Tuning a nanobody against a helical phage protein

A tyrosine stood out on a helical face of a phage protein from Eubacteriales, its ring set between a small hydrophobic patch and several polar side chains. A script mutated a nanobody against this site, making each candidate from the best design so far, the baseline. Every structure and binding outcome here was computed, and none was measured.

Target: MEIMQVHQMITECWQLYKEYYSKELTDSEFEQVYQKASILAEKYENHSFATAMICAVVNELGEIGKRKRQREGGEDI

Starting nanobody: DVQLQESGGGLVQAGGSLRLSCAASGSISSFFVVGWWRQAPGKEREFVARILKGGGPILADSVKGRFTISIDSAENTLALQMNRLKPEDTAVYYCFAIGRSSYWGQGTQVTVSS

Predicted structure:
């Protein structure tokens, strides 16, 4: 990938993260994340760096939801 | 479009093992995510395991160390190896694949007797 393509790819990863960051995601919303992530990976022809960045965003969005539930639900763990 | 078919379910005693397979009519490696959900009677669906394209496998905490998820590219199947099964693993197990569209199988019953 050329440097301007890398910049655009990272920017799109940021946009995906930002769109879902403030939400506790439902299963339906995770399905949307997976579909958007799939479209983004295809845009960059499944380049290994692009898929690694996209996967990191998807994984972190799952972890944020777990941490928010633990803080709000607290004691019935 | 894409059809998913699970197999390998059945009745097994606690401590036993089962291997589930999911055959797809399209290429499994073409999907961004493939994985397994399960649903026990009277309970909500529970995530079990998934593989992200380029990201590798992730398993639910309740099954880590006991279950393994894998793709067999040559046979175009997704597998779930389930070891040290417990009665609480009793559920219908569903294969899923998500790319631009989402696909689910019809499910296979796993019953673990105590």
């Amino acid at each position: 990938m050329e440097i301007m393509q890398v910049h655009q790819m990272i920017t799109e990863c940021w946009q995906l993260y930002k769109e879902y960051y403030s939400k506790e995601l439902t299963d339906s919303e995770f399905e949307q994340v997976y579909q958007k992530a799939s479209i983004l990976a295809e845009k960059y022809e499944n380049h290994s760096f692009a898929t690694a960045m996209i996967c990191a965003v998807v994984n972190e969005l799952g972890e944020i939801g777990k941490r928010k539930r633990q803080r709000e639900g607290g004691e019935d763990i | 479009d894409v059809q998913l078919q699970e197999s390998g379910g059945g009745l097994v005693q606690a401590g036993g093992s089962l291997r589930l397979s999911c055959a797809a009519s399209g290429s499994i490696s073409s999907f961004f995510v493939v994985g397994w959900w399960r649903q026990a009677p009277g309970k909500e669906r529970e995530f079990v395991a998934r593989i992200l394209k380029g990201g590798g496998p992730i398993l639910a905490d309740s099954v880590k160390g006991r279950f393994t998820i894998s793709i067999d590219s040559a046979e175009n199947t997704l597998a779930l190896q389930m070891n040290r099964l417990k009665p609480e693993d009793t559920a219908v197990y569903y294969c899923f694949a998500i790319g631009r569209s989402s696909y689910w199988g019809q499910g296979t019953q796993v019953t673990v007797s105590s």

Numbering is sequential along each chain, with no antibody scheme. Mutations always belong to the nanobody, and the residues they touched to the target.

The first candidate was p.Leu52Phe + p.Lys53Leu + p.Ile58Asn, in the CDR2 loop. Leu52 had rested on the target's Cys55 and Val58, Lys53 had grazed Asn46, Thr51 and Cys55, and Ile58 had brushed Asn59. The combination was computed to be unfavorable. Phe52 added Tyr34, Leu53 met Asn46, and Asn58 found no lasting partner. The nanobody's Arg50 stopped leaning on Tyr34, perhaps crowded by the new ring.

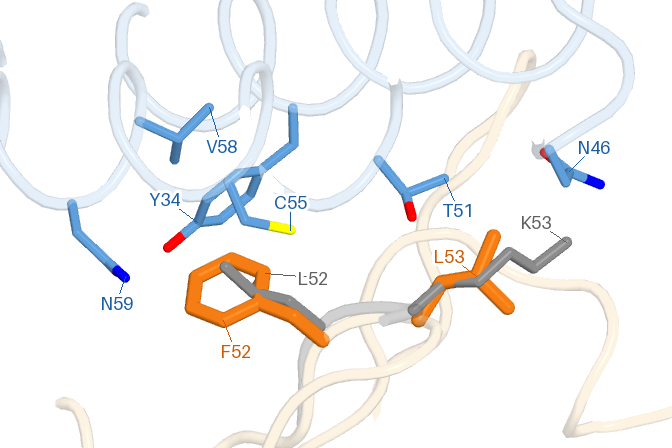
Mutations p.Leu52Phe + p.Lys53Leu, with old side chains gray, new ones orange, and target residues including Tyr34, Asn46 and Cys55 blue. Throughout, dashed lines are the polar contacts of just the one model drawn; the text follows the consensus of the predictions, so the two can differ.

Next came p.Phe32Met + p.Arg100Glu + p.Ser102Leu. Phe32 in CDR1 had covered the target's patch of Ala37, Ser38, Ile54, Cys55 and Val58. In CDR3, Arg100 had touched Ile39 and formed a salt bridge with Glu42, while Ser102 had hydrogen-bonded to Glu31 and Gln35. This was computed to be strongly unfavorable, and no reliable binding arrangement emerged. Repulsion between Glu100 and the target's Glu42 was one of several possible causes.

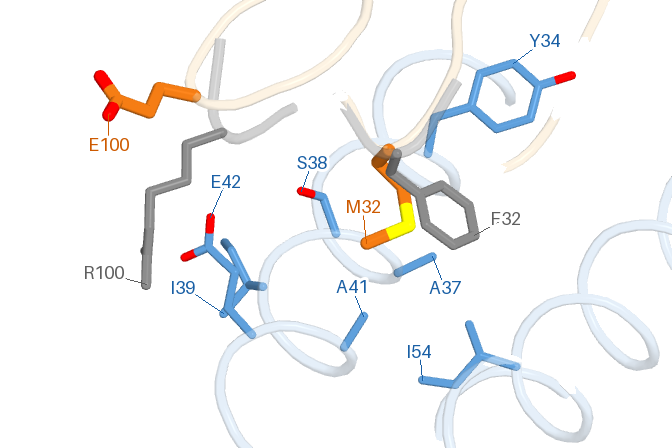
Mutations p.Phe32Met + p.Arg100Glu, overlaid on the baseline pose near target Ala37, Glu42 and Ile54.

With p.Ser102Thr, the serine bonded to Glu31 and Gln35 gained a methyl group. The computed effect was unfavorable. Both hydrogen bonds survived, and the nanobody's Asp61 gained one to Gln70, so the contacts did not explain the result.

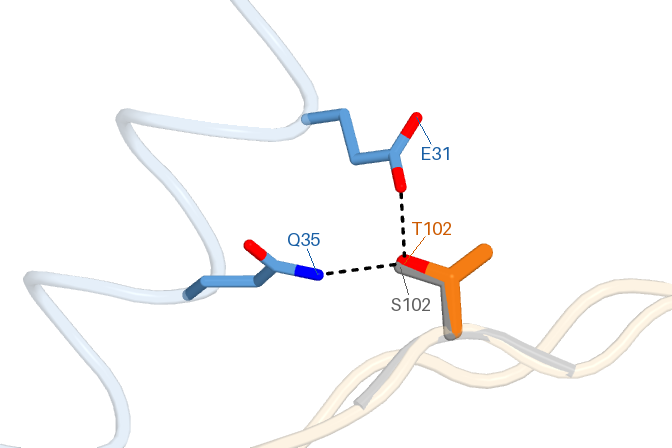
Mutation p.Ser102Thr beside target Glu31 and Gln35.

In p.Val33Ala + p.Ser101Asn + p.Ser102Tyr, that serine changed along with Val33, which had lain against Tyr34, and Ser101, which had skimmed Gln35. The set was computed to be very unfavorable, leaving the nanobody's placement uncertain. Tyrosine may have been too large for the serine's polar niche.

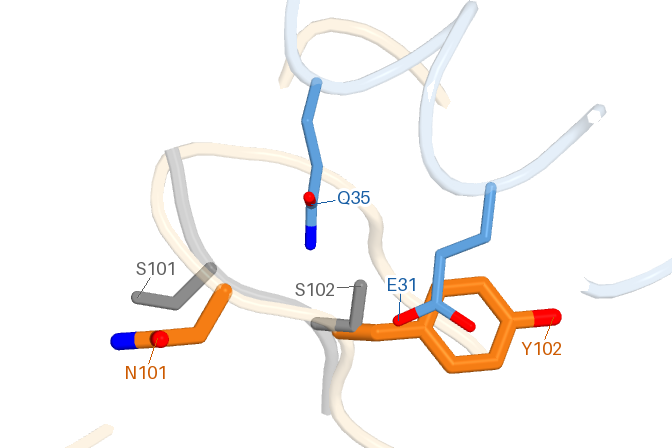
Mutations p.Ser101Asn + p.Ser102Tyr, overlaid on the baseline pose by target Glu31 and Gln35.

The candidate p.Phe32Gly + p.Gly99Thr altered the ring on the hydrophobic patch and a CDR3 glycine lightly touching Tyr34, Gln35 and Ser38. It was computed to be strongly unfavorable, with no dependable pose. Glycine probably left the patch uncovered, though the threonine could have contributed.

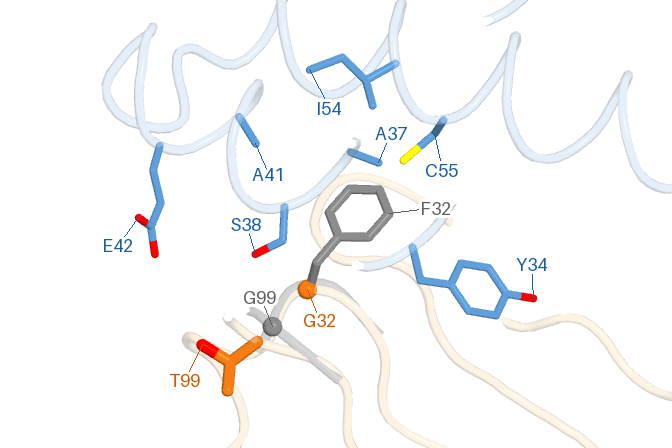
Mutations p.Phe32Gly + p.Gly99Thr, overlaid on the baseline pose near target Tyr34, Ser38 and Ile54.

A single mutation, p.Phe32Thr, replaced the same ring over Ala37, Ile54 and Val58. It too was computed to be highly unfavorable, and the nanobody had no clear seat. A short, partly polar side chain presumably could not span the patch.

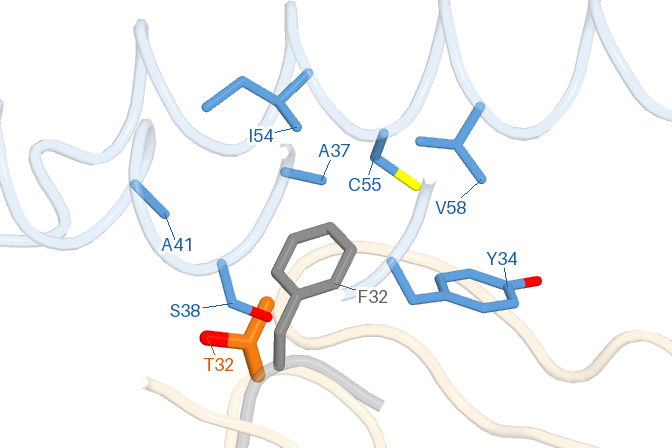
Mutation p.Phe32Thr with target Ala37, Ile54 and Val58.

Then came p.Val33Glu + p.Gly54Ala + p.Gly99Glu. Val33 had contacted Tyr34, Gly54 had grazed Thr51 and Cys55, and Gly99 had skirted Tyr34, Gln35 and Ser38. The computed outcome was very unfavorable. The nanobody shifted, putting Glu33 on Cys55, Ala54 on Ser38 and Glu99 just within reach of Tyr34. Added negative charges likely suited this hydrophobic and acidic surface poorly.

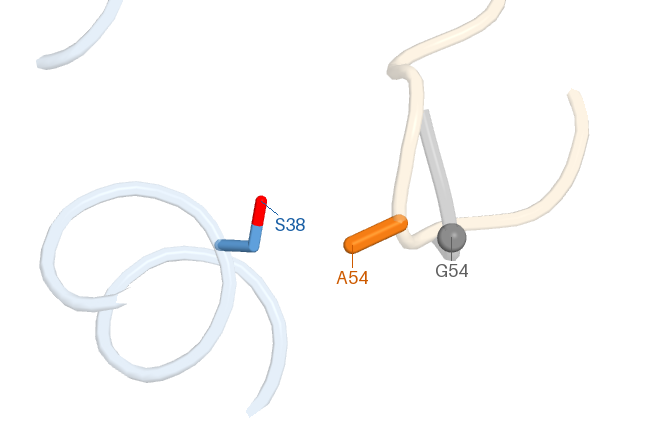
Mutation p.Gly54Ala by target Ser38, with the old nanobody overlaid on the new pose.

The pair p.Phe32Leu + p.Leu52Phe swapped the side chains that had shared the target's Cys55 and Val58. The swap was computed to be unfavorable. In an altered pose, Leu32 met Tyr34, Ala37 and Val58, while Phe52 moved to Ala41 and Thr51. The ring's location apparently mattered, beyond overall hydrophobicity.

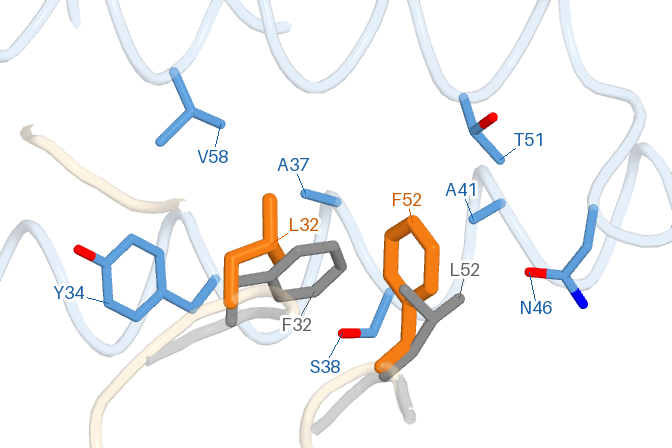
Mutations p.Phe32Leu + p.Leu52Phe near target Tyr34, Ala41 and Thr51, with the old nanobody overlaid on the new pose.

On its own, p.Phe32Leu exchanged the ring on the patch for a branched hydrocarbon. This was computed to be strongly unfavorable and yielded no trustworthy pose. Leucine is oily, but probably lacked the broad, flat surface needed here.

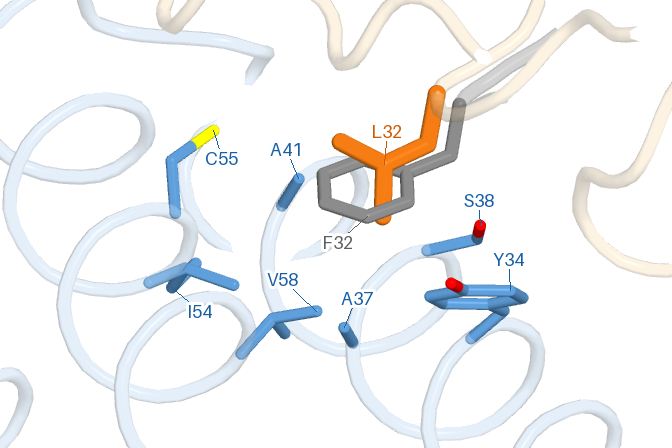
Mutation p.Phe32Leu with target Ala37, Ile54 and Val58.

Histidines entered with p.Arg50His + p.Gly99His. Arg50 in CDR2 had leaned on Tyr34 and hydrogen-bonded to it and Asn59, while Gly99 had only brushed Tyr34, Gln35 and Ser38. The pair was computed to be favorable and became the baseline. His50 kept the arginine's contacts, and His99 reached Ser38 and Glu42, hydrogen-bonding to the latter. The nanobody's Phe96 also settled on Tyr34, and Arg100 gained a backbone hydrogen bond with Ser38. The richer polar network plausibly helped, though neither mutation was tested alone.

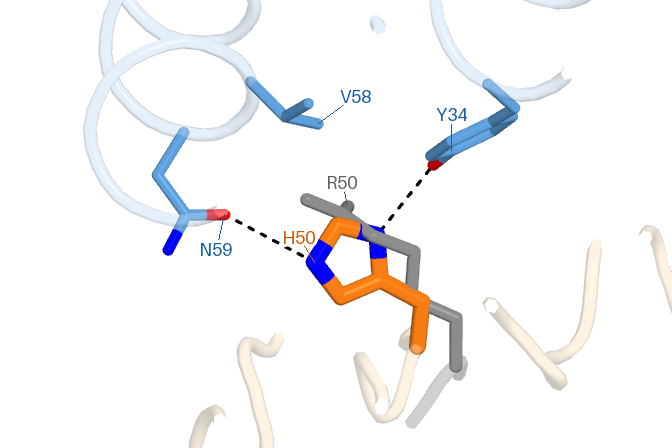
Mutation p.Arg50His beside target Tyr34, Val58 and Asn59.

From there, p.His99Tyr + p.Ser102Pro replaced the histidine bonded to Glu42 and the serine bonded to Glu31 and Gln35. The computed effect was sharply unfavorable, with no convincing pose. Proline lacks serine's hydrogen-bond donors and tyrosine is bulkier than histidine, so either could have been responsible.

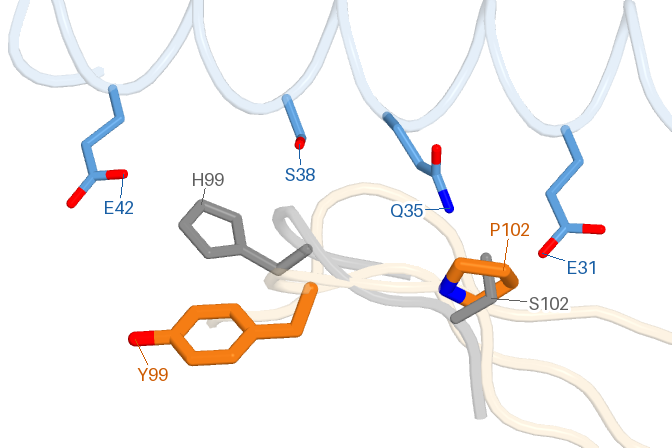
Mutations p.His99Tyr + p.Ser102Pro, overlaid on the baseline pose near target Glu31, Gln35 and Glu42.

In p.Ser101His + p.Ser102Glu, the serine skimming Gln35 changed together with its neighbor on Glu31 and Gln35. This was computed to be very unfavorable. The nanobody relocated, with His101 against Gly62 and Lys66, and Glu102 against Asn59. Repulsion from the target's Glu31 may have driven the loop away.

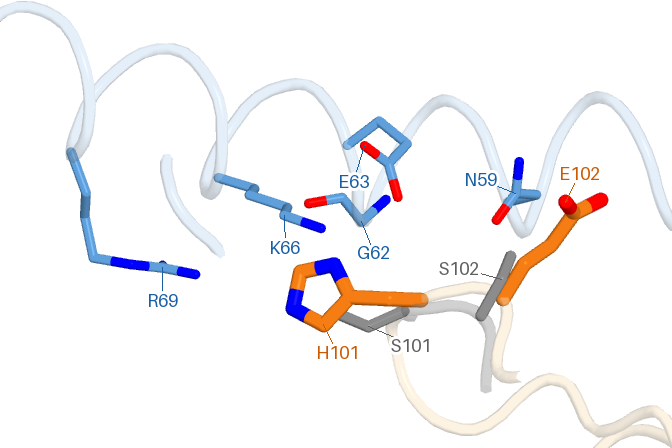
Mutations p.Ser101His + p.Ser102Glu near target Asn59, Gly62 and Lys66, with the old nanobody overlaid on the new pose.

Next, p.Lys53Leu changed only the lysine that had grazed Asn46, Thr51 and Cys55. It was computed to be unfavorable. Leu53 settled on Asn46, but His50 lost its hydrogen bond to Asn59 and His99 its contact with Ser38, losses that may have outweighed the gain.

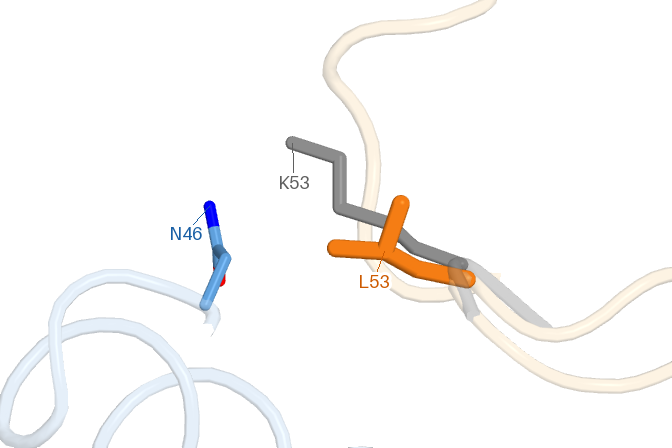
Mutation p.Lys53Leu beside target Asn46.

The candidate p.Phe32Leu + p.Ser101Asn + p.Ser102Arg altered the ring, now on Ala37, Ser38, Ala41, Ile54 and Val58, and the serines facing Glu31 and Gln35. The computed outcome was strongly unfavorable, and no pose was well defined. Leu32 had done the same alone in the starting design, so it may have sufficed here.

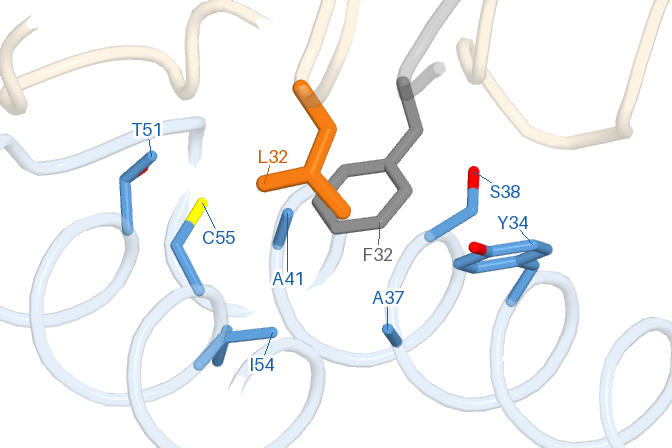
Mutation p.Phe32Leu among target Ala37, Ala41 and Ile54.

Back in CDR2 came p.Lys53Leu + p.Gly55Gln + p.Ile58Lys. Lys53 had loosely touched Asn46, Thr51 and Cys55, Gly55 had brushed the target's Cys55, and Ile58 had rested on Asn59. Computed to be favorable, the trio became the baseline. Leu53 met Asn46, Gln55 lay against Cys55, and Lys58 formed a salt bridge with Glu63, although His99 let go of Ser38. Since Leu53 alone had been unfavorable, the benefit probably depended on Gln55, Lys58 or both.

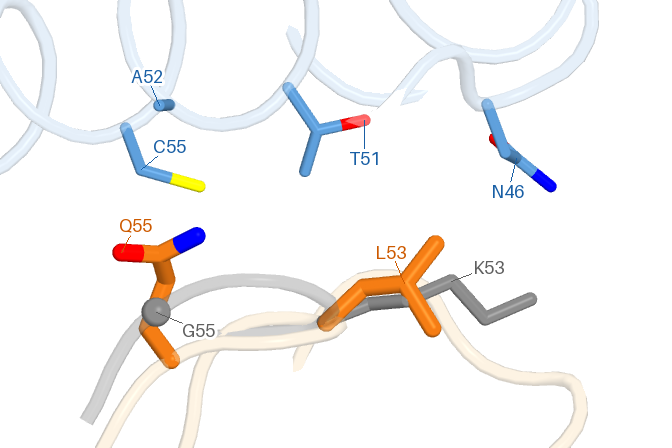
Mutations p.Lys53Leu + p.Gly55Gln by target Asn46, Thr51 and Cys55.

For p.Leu52Met + p.Ile98Pro + p.Arg100Tyr, Leu52 had been on Tyr34, Cys55 and Val58, Ile98 on Tyr34 and Gln35, and Arg100 on Ser38, Ile39 and Glu42. The set was computed to be highly unfavorable. Met52 kept Cys55 and Val58, Pro98 kept Tyr34, and Tyr100 held nothing consistently. Despite new packing elsewhere, the Glu42 salt bridge and Ser102's hydrogen bonds vanished, suggesting that CDR3 had lost its polar grip.

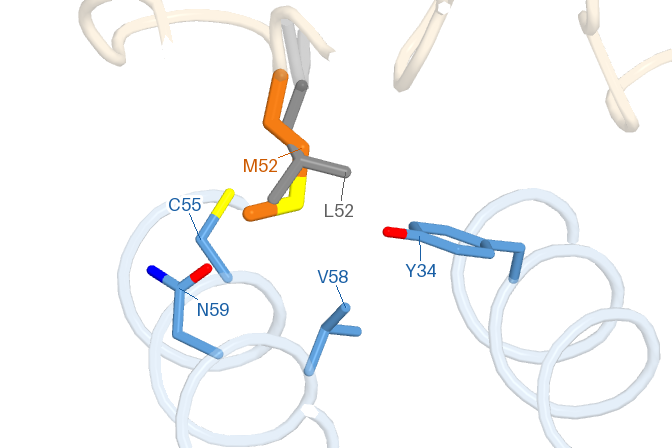
Mutation p.Leu52Met with target Tyr34, Cys55 and Val58.

With p.Val33Ala, the CDR1 side chain against Tyr34 became smaller. The change was computed to be favorable and joined the baseline. Ala33 still touched Tyr34, while Phe32 gained packing on Val58 and Arg100 on Glu42. Ile98 lost packing on Gln35, as did His99 on Glu42. Alanine may have let the neighboring ring settle better, and its earlier unfavorable showing likely reflected the accompanying mutations.

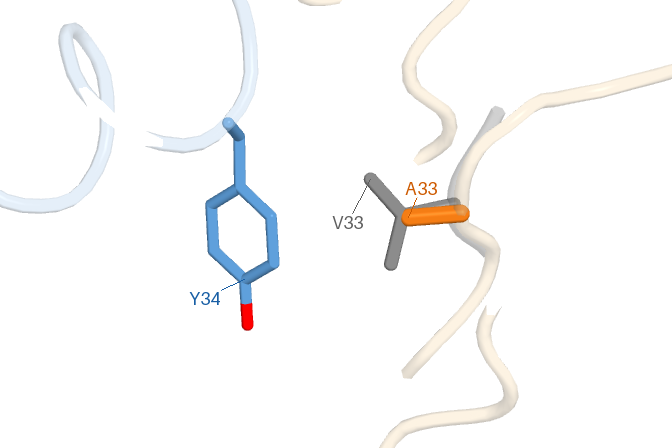
Mutation p.Val33Ala beside target Tyr34.

The pair p.His50Arg + p.Gln55Gly restored starting residues in place of the histidine bonded to Tyr34 and Asn59 and the glutamine on Cys55. It was computed to be strongly unfavorable, with no reliable placement. Both restored residues had been tolerated at the start, so their effect seemingly depended on the surrounding sequence.

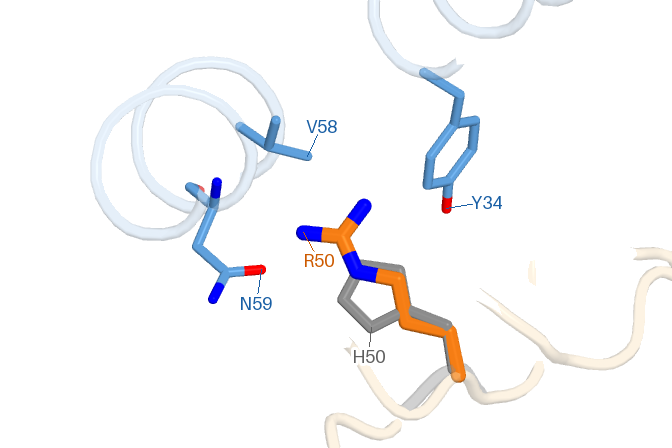
Mutation p.His50Arg, overlaid on the baseline pose near target Tyr34, Val58 and Asn59.

The best design carried p.Val33Ala + p.Arg50His + p.Lys53Leu + p.Gly55Gln + p.Ile58Lys + p.Gly99His. It was computed to be far more favorable than the start, with a confidently predicted interface.

Final nanobody: DVQLQESGGGLVQAGGSLRLSCAASGSISSFFAVGWWRQAPGKEREFVAHILLGQGPKLADSVKGRFTISIDSAENTLALQMNRLKPEDTAVYYCFAIHRSSYWGQGTQVTVSS

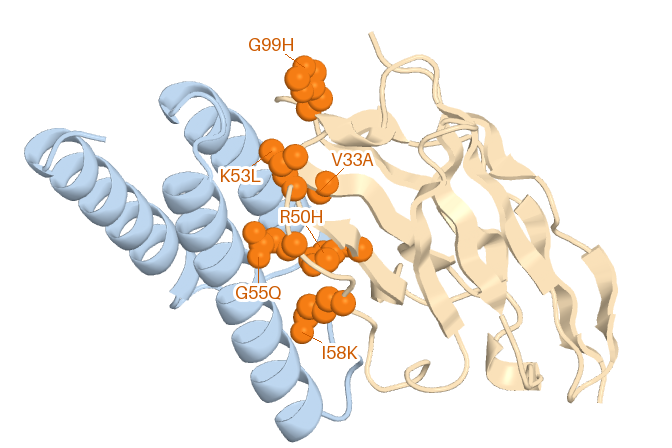
The final complex, with the target pale blue, the nanobody pale orange and mutated side chains as orange spheres.

The predictions favored a nanobody that covered the hydrophobic patch with phenylalanine at position 32, supported by Leu52, and surrounded the target's Tyr34 with a small Ala33, a hydrogen-bonding His50 and hydrophobic Phe96 and Ile98. Around that core, they favored hydrogen-bond donors and positive charges facing the target's acids: Ser102 and framework Trp104 at Glu31, His99 and Arg100 at Glu42, and Lys58 at Glu63. Lys58 earned its place only alongside Leu53 and Gln55, and the histidines only as a pair. The predictions argued against smaller or nonaromatic residues at 32 and against every replacement tried at 102, even threonine. Less directly, since these came in combinations, they discouraged prolines in CDR3 and glutamates facing this already acidic site.